Antibody variants against a putative transcriptional regulator from Sphaerotilaceae

Let us begin with the surface that the antibody covered. On our target, a putative transcriptional regulator from Sphaerotilaceae, it ran across several helices and their connecting loops, mixing nonpolar side chains with charged ones. All the structures and binding effects you will meet were predicted by a model, and experiments might tell a different story.

The target sequence was: MIQCHVGRLMARDGLRVADVARATGLNRSTVTALARGRATRIELPHVEALCGLLGCTVGDLFEYIADGQQPVLTRSEGERHP

The starting antibody Fv was: VH: QVQLQESGPGLVKPSETLSLTCTVSGFNMKDLRIHWVRQAPGKGLEWLGVIYGDGRTRYNTPFTSRLTISVDTSKNQFSLKLSSVTAADTAVYYCARLAASGFDHWGQGTLVTVSS VL: EIVLTQSPDFQSVTPKEKVTITCRASQSVFALLHWYQQKPDQSPKLLIKHASTLESGIPSRFSGSGSGTDFTLTINSLEAEDAATYYCQQSYSMIPTFGQGTKLEIK

The two are predicted to dock like this:
Amino acid sequence: MIQCHVGRLMARDGLRVADVARATGLNRSTVTALARGRATRIELPHVEALCGLLGCTVGDLFEYIADGQQPVLTRSEGERHP
Amino acid sequence: QVQLQESGPGLVKPSETLSLTCTVSGFNMKDLRIHWVRQAPGKGLEWLGVIYGDGRTRYNTPFTSRLTISVDTSKNQFSLKLSSVTAADTAVYYCARLAASGFDHWGQGTLVTVSS
Amino acid sequence: EIVLTQSPDFQSVTPKEKVTITCRASQSVFALLHWYQQKPDQSPKLLIKHASTLESGIPSRFSGSGSGTDFTLTINSLEAEDAATYYCQQSYSMIPTFGQGTKLEIK
Repeated sequence: MIQCHVGRLMARDGLRVADVARATGLNRSTVTALARGRATRIELPHVEALCGLLGCTVGDLFEYIADGQQPVLTRSEGERHP
Repeated sequence: QVQLQESGPGLVKPSETLSLTCTVSGFNMKDLRIHWVRQAPGKGLEWLGVIYGDGRTRYNTPFTSRLTISVDTSKNQFSLKLSSVTAADTAVYYCARLAASGFDHWGQGTLVTVSS
Repeated sequence: EIVLTQSPDFQSVTPKEKVTITCRASQSVFALLHWYQQKPDQSPKLLIKHASTLESGIPSRFSGSGSGTDFTLTINSLEAEDAATYYCQQSYSMIPTFGQGTKLEIK
């Protein structure tokens, strides 16, 4: 399955649906569907706008999850040192 | 409240490496996106690169061979190194945080002069 | 790379007049365009975010409009303290770019 992380990233940045719609040109119902993980399609220019708004890559927005696994982007990771 | 402060030497000799530090406070490391921007005297703003909290970097195309941006999470410090400098690299250097709302926090800037 | 072209480069203005600065993007940036004010020897200061949203603490005489490729910053009764250089900046691309700047001076 494809996990959409738009809702999580909006919460991280304190963005409401109206804020995202205003900034990206997406309509509010589409932003709501993205935030709830119910969206089934998105145009690539809007993907780029979301990346710009949220300061992230496409891989941060969408994660492929094989059956029986948990999302990596939402798992707690320990502090990393070089 | 996010605060940013640049530090480093004010003078660097040509062909040497310019090295700057940005100290950041009041932030969550996972959400941190620190950009470096410079401004030559009398000129506009030039974006240099970004580092994310996970250590991933992206550099502006003219700088890909000379620029290194890094982070030390234990010290809340970000570093910029620009190698093989010339007089054209003389500028005020800023670190800034990009949020969803543009660059909402800037350091005070530090002037670096490249001169013999 | 997304090029932002500001107009004018320079404007000498009288206090209390309305000032309009434009920014044109080489491709659509939706509303992911921001405006900054920079006074001499100071860091840039965010004025307008997402084309039209006023940053907290910024006087209401500043406003922004536009989407896509054409954007406008307006000062609706210029004050002497507004003499500065103004920059637009896009955050649509992973590589942010700035306009070349518009310098406002008081007559």

Numbering runs sequentially along each chain, not by an antibody scheme. I will label antibody residues heavy or light, so an unlabelled residue belongs to the target. Each mutant was made from, and compared with, the best design up to that point, which I will call the reference.

1. We start in CDR-H3 with heavy A99→Y. Predicted affinity increased greatly, and this mutant became the reference. The alanine had made no lasting contact, whereas the tyrosine lay against D13 and hydrogen-bonded to its backbone. Other residues joined in: heavy R33 settled against R12, the backbone of heavy A100 bonded to D13, and heavy S101 formed a backbone-to-backbone hydrogen bond with L53. The ring probably both added its own grip and steadied the loop.

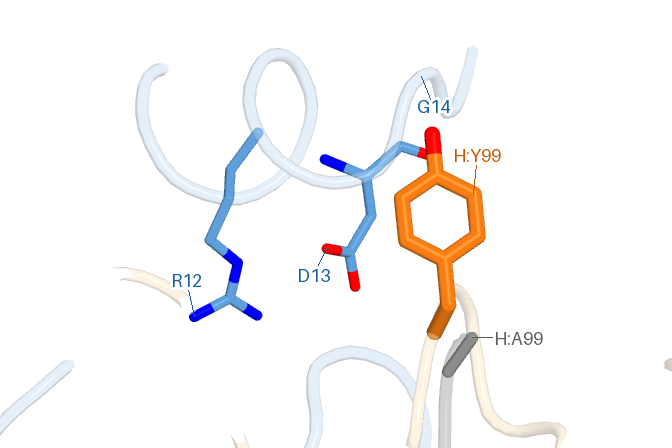
Heavy A99→Y is shown beside target R12, D13 and G14, with the old side chain gray, the new one orange and the target residues blue. Here and below, any dashes link polar atoms that lie close in one sampled model; the discussion ignores those that don't recur across predictions.

2. With heavy R56→N, in CDR-H2, computed binding went down, and the reference stayed. The arginine had formed a salt bridge with D60 and a hydrogen bond with T57. Asparagine held no steady contact, presumably because it lacked both the reach and the positive charge.

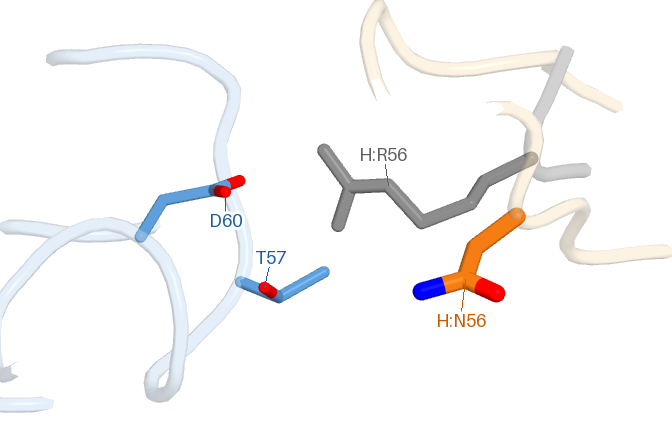
Heavy R56→N is shown with target T57 and D60.

3. The swap heavy R33→K, in CDR-H1, had a negative predicted effect and was dropped. Like arginine, lysine formed a salt bridge with D13 and bonded to the backbone of L54, close to the like charge of R12. But it rested on G55 instead of R12, and heavy A100 lost its backbone bond to D13, although light H50 and light T53 gained bonds to R22. I would infer that arginine's broad, flat end mattered as well as its charge.

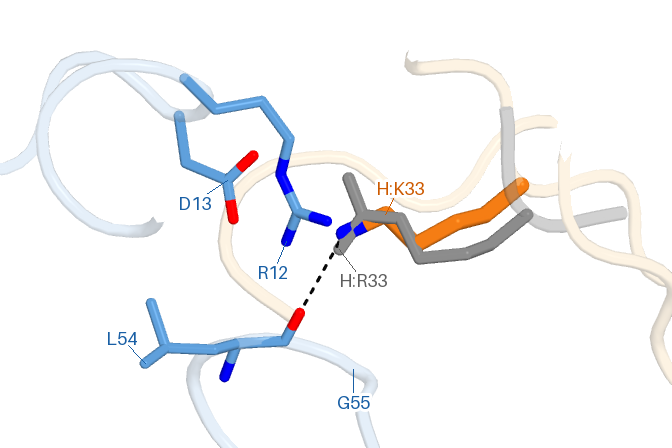
Heavy R33→K appears among target R12, D13, L54 and G55.

4. Over in CDR-L2, the light H50→W mutant underperformed in silico and was set aside. Histidine had sat against A23 and L53. Tryptophan kept L53 but exchanged A23 for L15 and D19, while heavy A100 lost touch with L15 and heavy S101 lost its backbone bond to L53. The larger ring seems to have made its contacts at the expense of CDR-H3.

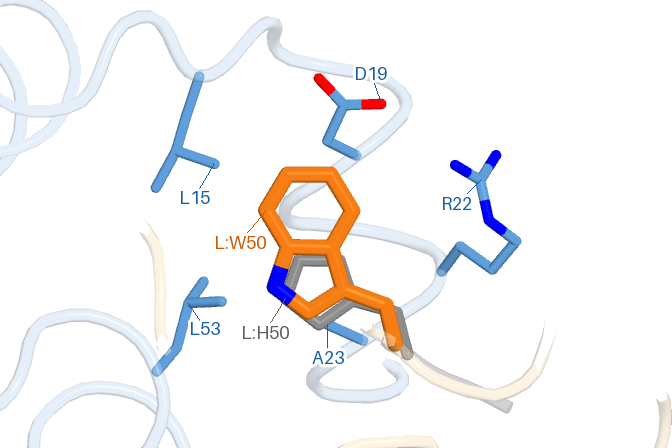
Light H50→W is drawn with target L15, D19, R22, A23 and L53.

5. Next came heavy Y52→W, in CDR-H2. Computed binding went up, and the swap was carried forward. Tyrosine had only grazed G55, C56 and T57, whereas tryptophan pressed against T57 and hydrogen-bonded to the backbone of G55. An indole offers a broad face and an NH donor, which apparently suited this target loop.

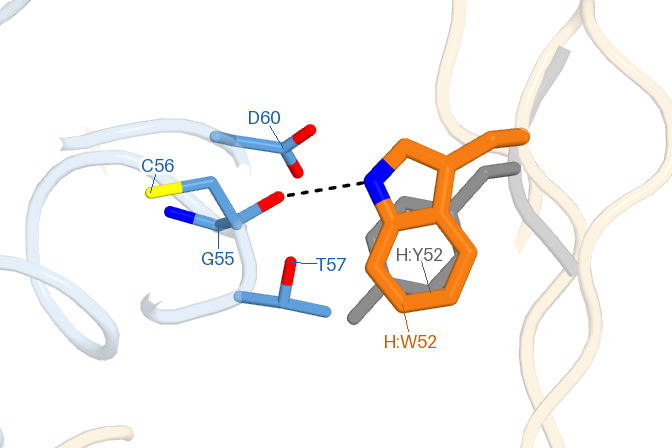
Heavy Y52→W is shown alongside target G55, C56, T57 and D60.

6. This mutant combined heavy R33→H in CDR-H1 with heavy Y99→A in CDR-H3. Predicted affinity decreased sharply, and neither swap was kept. Histidine bonded to the backbone of G55 but gave up the D13 salt bridge, the L54 bond and the packing against R12. Alanine let go of D13, and heavy A100 lost its hold on D13 and L15. Losing the network around D13 was the likely cause, though this mutant alone could not apportion the cost.

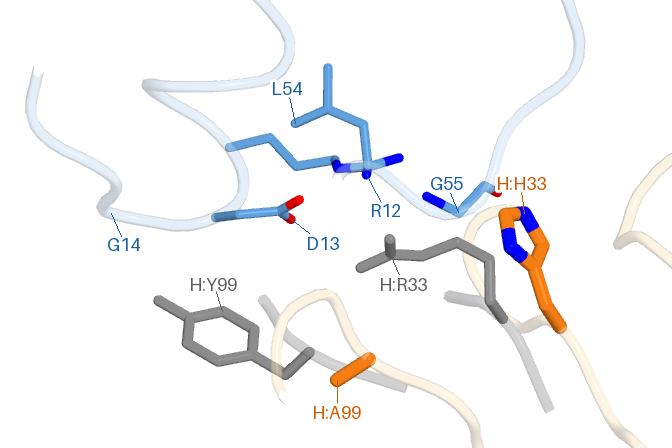
Heavy R33→H and heavy Y99→A appear with target R12, D13, G14, L54 and G55.

7. For light L32→P, in CDR-L1, the predicted effect was strongly negative, so leucine stayed. It had nestled against A49 and L53. The mutant could not be placed reliably on the target, which left no new contacts to examine. Proline restricts the backbone and has no amide hydrogen, so it may have distorted the loop.

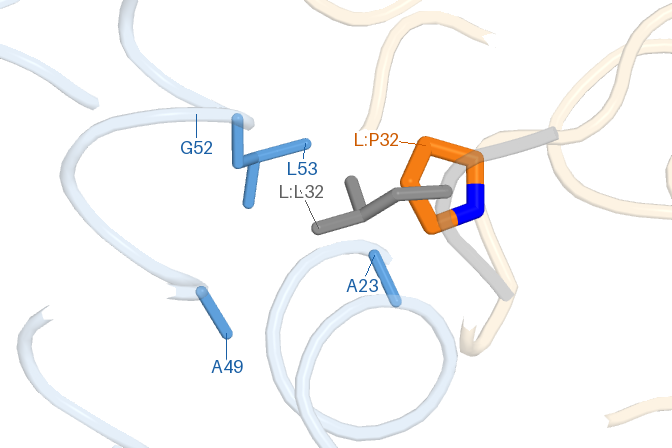
Light L32→P is drawn near target A23, A49, G52 and L53.

8. Back in CDR-H2, heavy D54→G was expected to reduce affinity and was not retained. The aspartate had no stable target contact in that reference, and glycine actually gained a backbone-to-backbone hydrogen bond with E77. The contacts therefore did not explain the result, and a more flexible loop is only a guess.

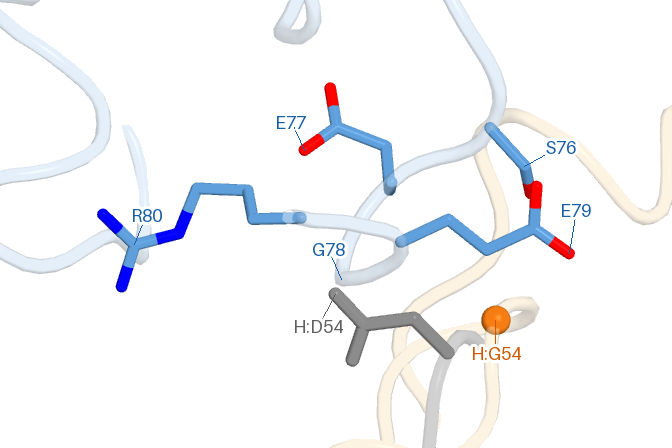
Heavy D54→G is shown with the target stretch from S76 to R80.

9. The neighbouring swaps heavy S101→G and heavy G102→A came together in CDR-H3. This mutant outperformed the reference in silico and replaced it. Glycine at heavy 101 kept the backbone bond to L53 but lost the serine's packing there. Heavy 102 had no steady contact before or after, while light L32 gained contact with A23. The loop may have fitted more comfortably, but the contacts gave little explanation, and neither swap could be credited alone.

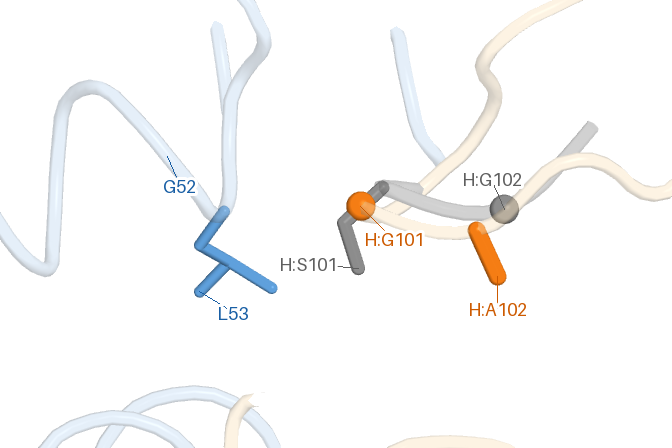
Heavy S101→G and heavy G102→A appear beside target G52 and L53.

10. With heavy Y99→K, in the same loop, predicted affinity decreased, and the reference held. You might expect lysine to pair with the acidic D13, but it only lay against it, without the tyrosine's hydrogen bond to the backbone. Heavy A100 also lost its bond to D13, heavy R33 its packing against R12, and heavy W52 its packing against T57. An opposite charge seemed a poor substitute for the ring and its hydroxyl.

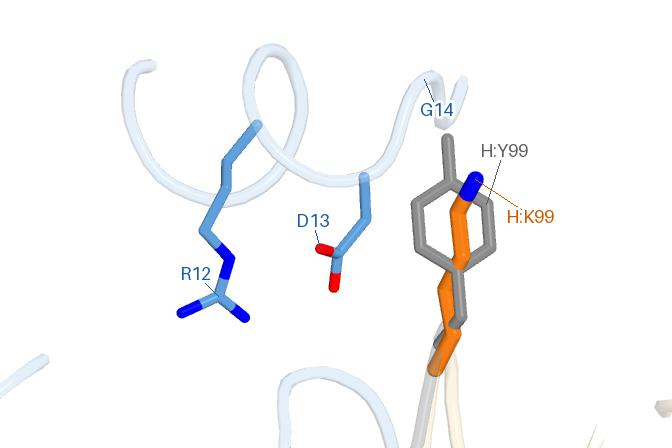
Heavy Y99→K is drawn with target R12, D13 and G14.

11. Still in CDR-H3, heavy G101→W sent computed binding down steeply and was discarded. Glycine had come close enough to bond backbone to backbone with L53. No trustworthy arrangement of the complex emerged with tryptophan. Since serine and glycine had both made that bond, my reading is that the site had room only for a small residue.

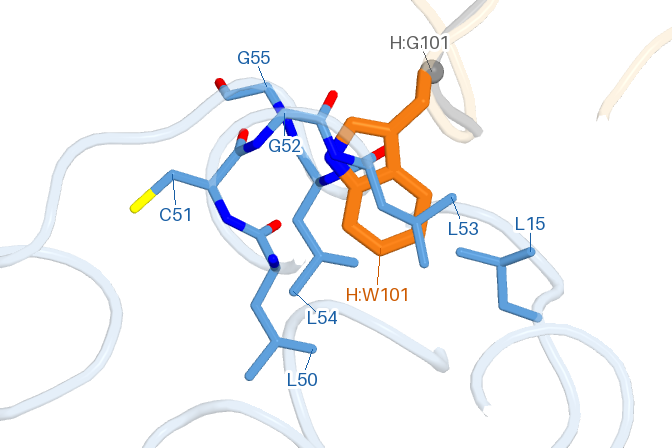
Heavy G101→W is laid onto the earlier design's pose, with target L15 and L50 through G55.

12. In CDR-L3, light Y92→F left predicted affinity about the same, and the reference kept its tyrosine. Phenylalanine preserved the packing against E48 and A49 but lost the hydrogen bonds to E48 and the backbone of P45. Elsewhere, heavy Y99 gained a bond to the backbone of G14, and light L32 slipped off A23. The hydroxyl apparently added little overall, perhaps because water could satisfy the same partners.

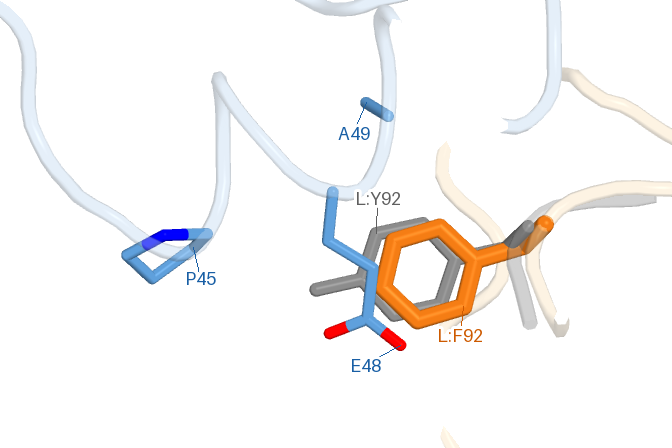
Light Y92→F is shown against target P45, E48 and A49.

13. Now consider heavy Y99→A on its own. It was expected to reduce affinity greatly, and tyrosine remained. The hydrogen bond and packing at D13 vanished, as did the bond from heavy A100 to D13 and the packing of heavy R33 against R12 and heavy W52 against T57. This mirrored mutant 1 and suggested that removing the tyrosine could account for much of the loss in mutant 6.

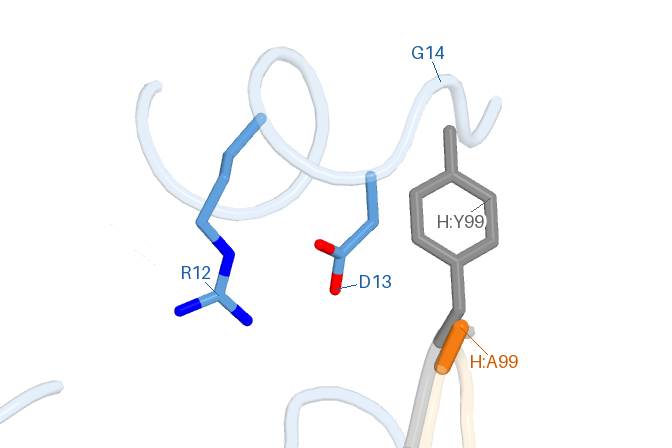
Heavy Y99→A appears next to target R12, D13 and G14.

14. Light A31→V in CDR-L1 was paired with light Y92→L in CDR-L3. The predicted effect was negative, and both were dropped. Valine still touched A23 but lost the backbone bond to it, and leucine stayed against E48 and A49 without the tyrosine's hydrogen bonds. Light F30 left T24 and P45, and heavy W52 left T57, although new contacts formed with R22, G52 and C56. A branched residue may have shifted CDR-L1, or the aromatic ring may have been missed; neither swap was tested separately.

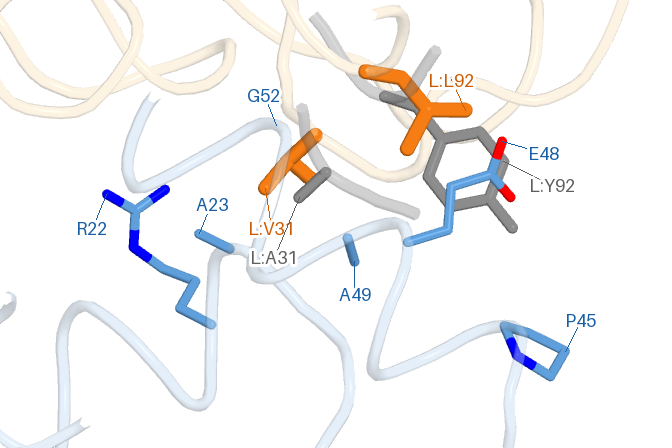
Light A31→V and light Y92→L are drawn with target R22, A23, P45, E48, A49 and G52.

15. The light L32→G mutant, in CDR-L1, underperformed in silico, leaving the reference unchanged. Leucine had spanned A23, A49 and L53, whereas glycine merely brushed A23. The surroundings rearranged: light F30 traded P45 for G25, light A31 reached R22, and light S91 bonded backbone to backbone with L53. These gains apparently could not replace a side chain covering that nonpolar patch.

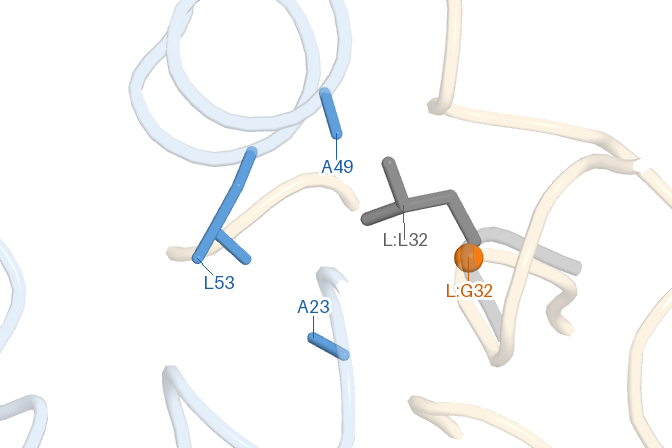
Light L32→G is shown with target A23, A49 and L53.

16. With light F30→G, in the same loop, computed binding went down, and phenylalanine was retained. Its ring had lain across T24, P45, H46 and A49, and glycine made no persistent contact. Heavy Y99 gained a bond to the backbone of G14, while heavy W52 came away from T57. The lost aromatic packing was the simplest explanation.

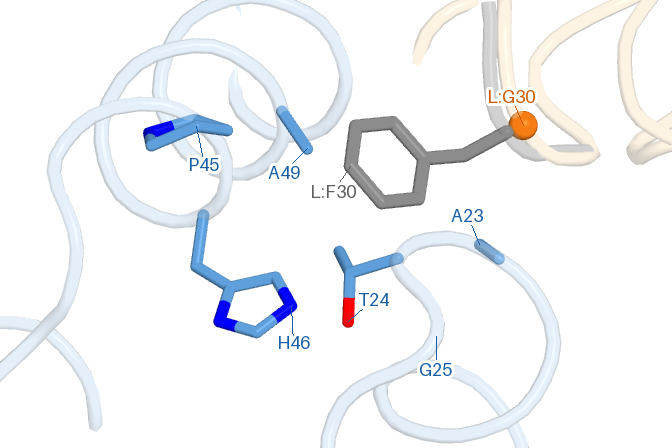
Light F30→G appears with target A23, T24, G25, P45, H46 and A49.

The best design overall was therefore mutant 9, carrying heavy Y52→W, heavy A99→Y, heavy S101→G and heavy G102→A. It far outperformed the starting antibody in silico, and its interface was predicted with confidence.

Its sequence was: VH: QVQLQESGPGLVKPSETLSLTCTVSGFNMKDLRIHWVRQAPGKGLEWLGVIWGDGRTRYNTPFTSRLTISVDTSKNQFSLKLSSVTAADTAVYYCARLYAGAFDHWGQGTLVTVSS VL: EIVLTQSPDFQSVTPKEKVTITCRASQSVFALLHWYQQKPDQSPKLLIKHASTLESGIPSRFSGSGSGTDFTLTINSLEAEDAATYYCQQSYSMIPTFGQGTKLEIK

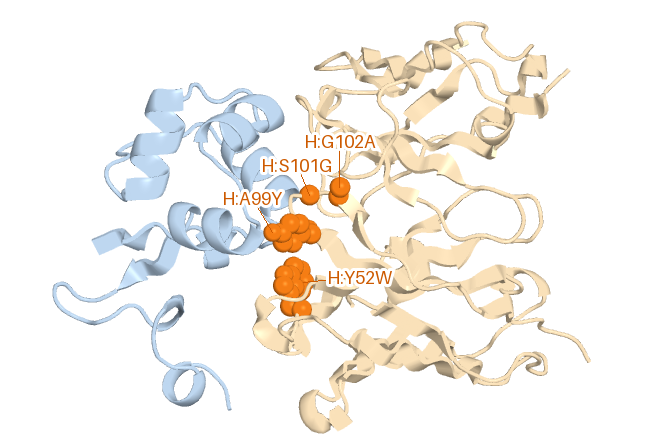
The whole final complex is shown with the target pale blue, the antibody pale orange and the side chains that differ from the start as orange spheres.

So what did this target want from a binder? Around D13, the predictions favored tyrosine at heavy 99, for packing and a bond to the target backbone, and arginine at heavy 33, for a salt bridge combined with packing against R12. From G55 to D60, they favored tryptophan at heavy 52 and arginine at heavy 56. Aspartate was preferred to glycine at heavy 54 and formed a salt bridge with R80 in the final model, though that contact was not steady earlier. Near L53, glycine at heavy 101 and alanine at heavy 102 were favored as a pair.

On the light chain, the predictions favored covering the nonpolar patch around A23, A49 and L53 with phenylalanine at light 30, leucine at light 32 and histidine at light 50, while tyrosine and phenylalanine served about equally at light 92. They argued against tryptophan at heavy 101 or light 50, proline at light 32, lysine at heavy 33 or heavy 99, and trimming away the large side chains at heavy 99, light 30 and light 32.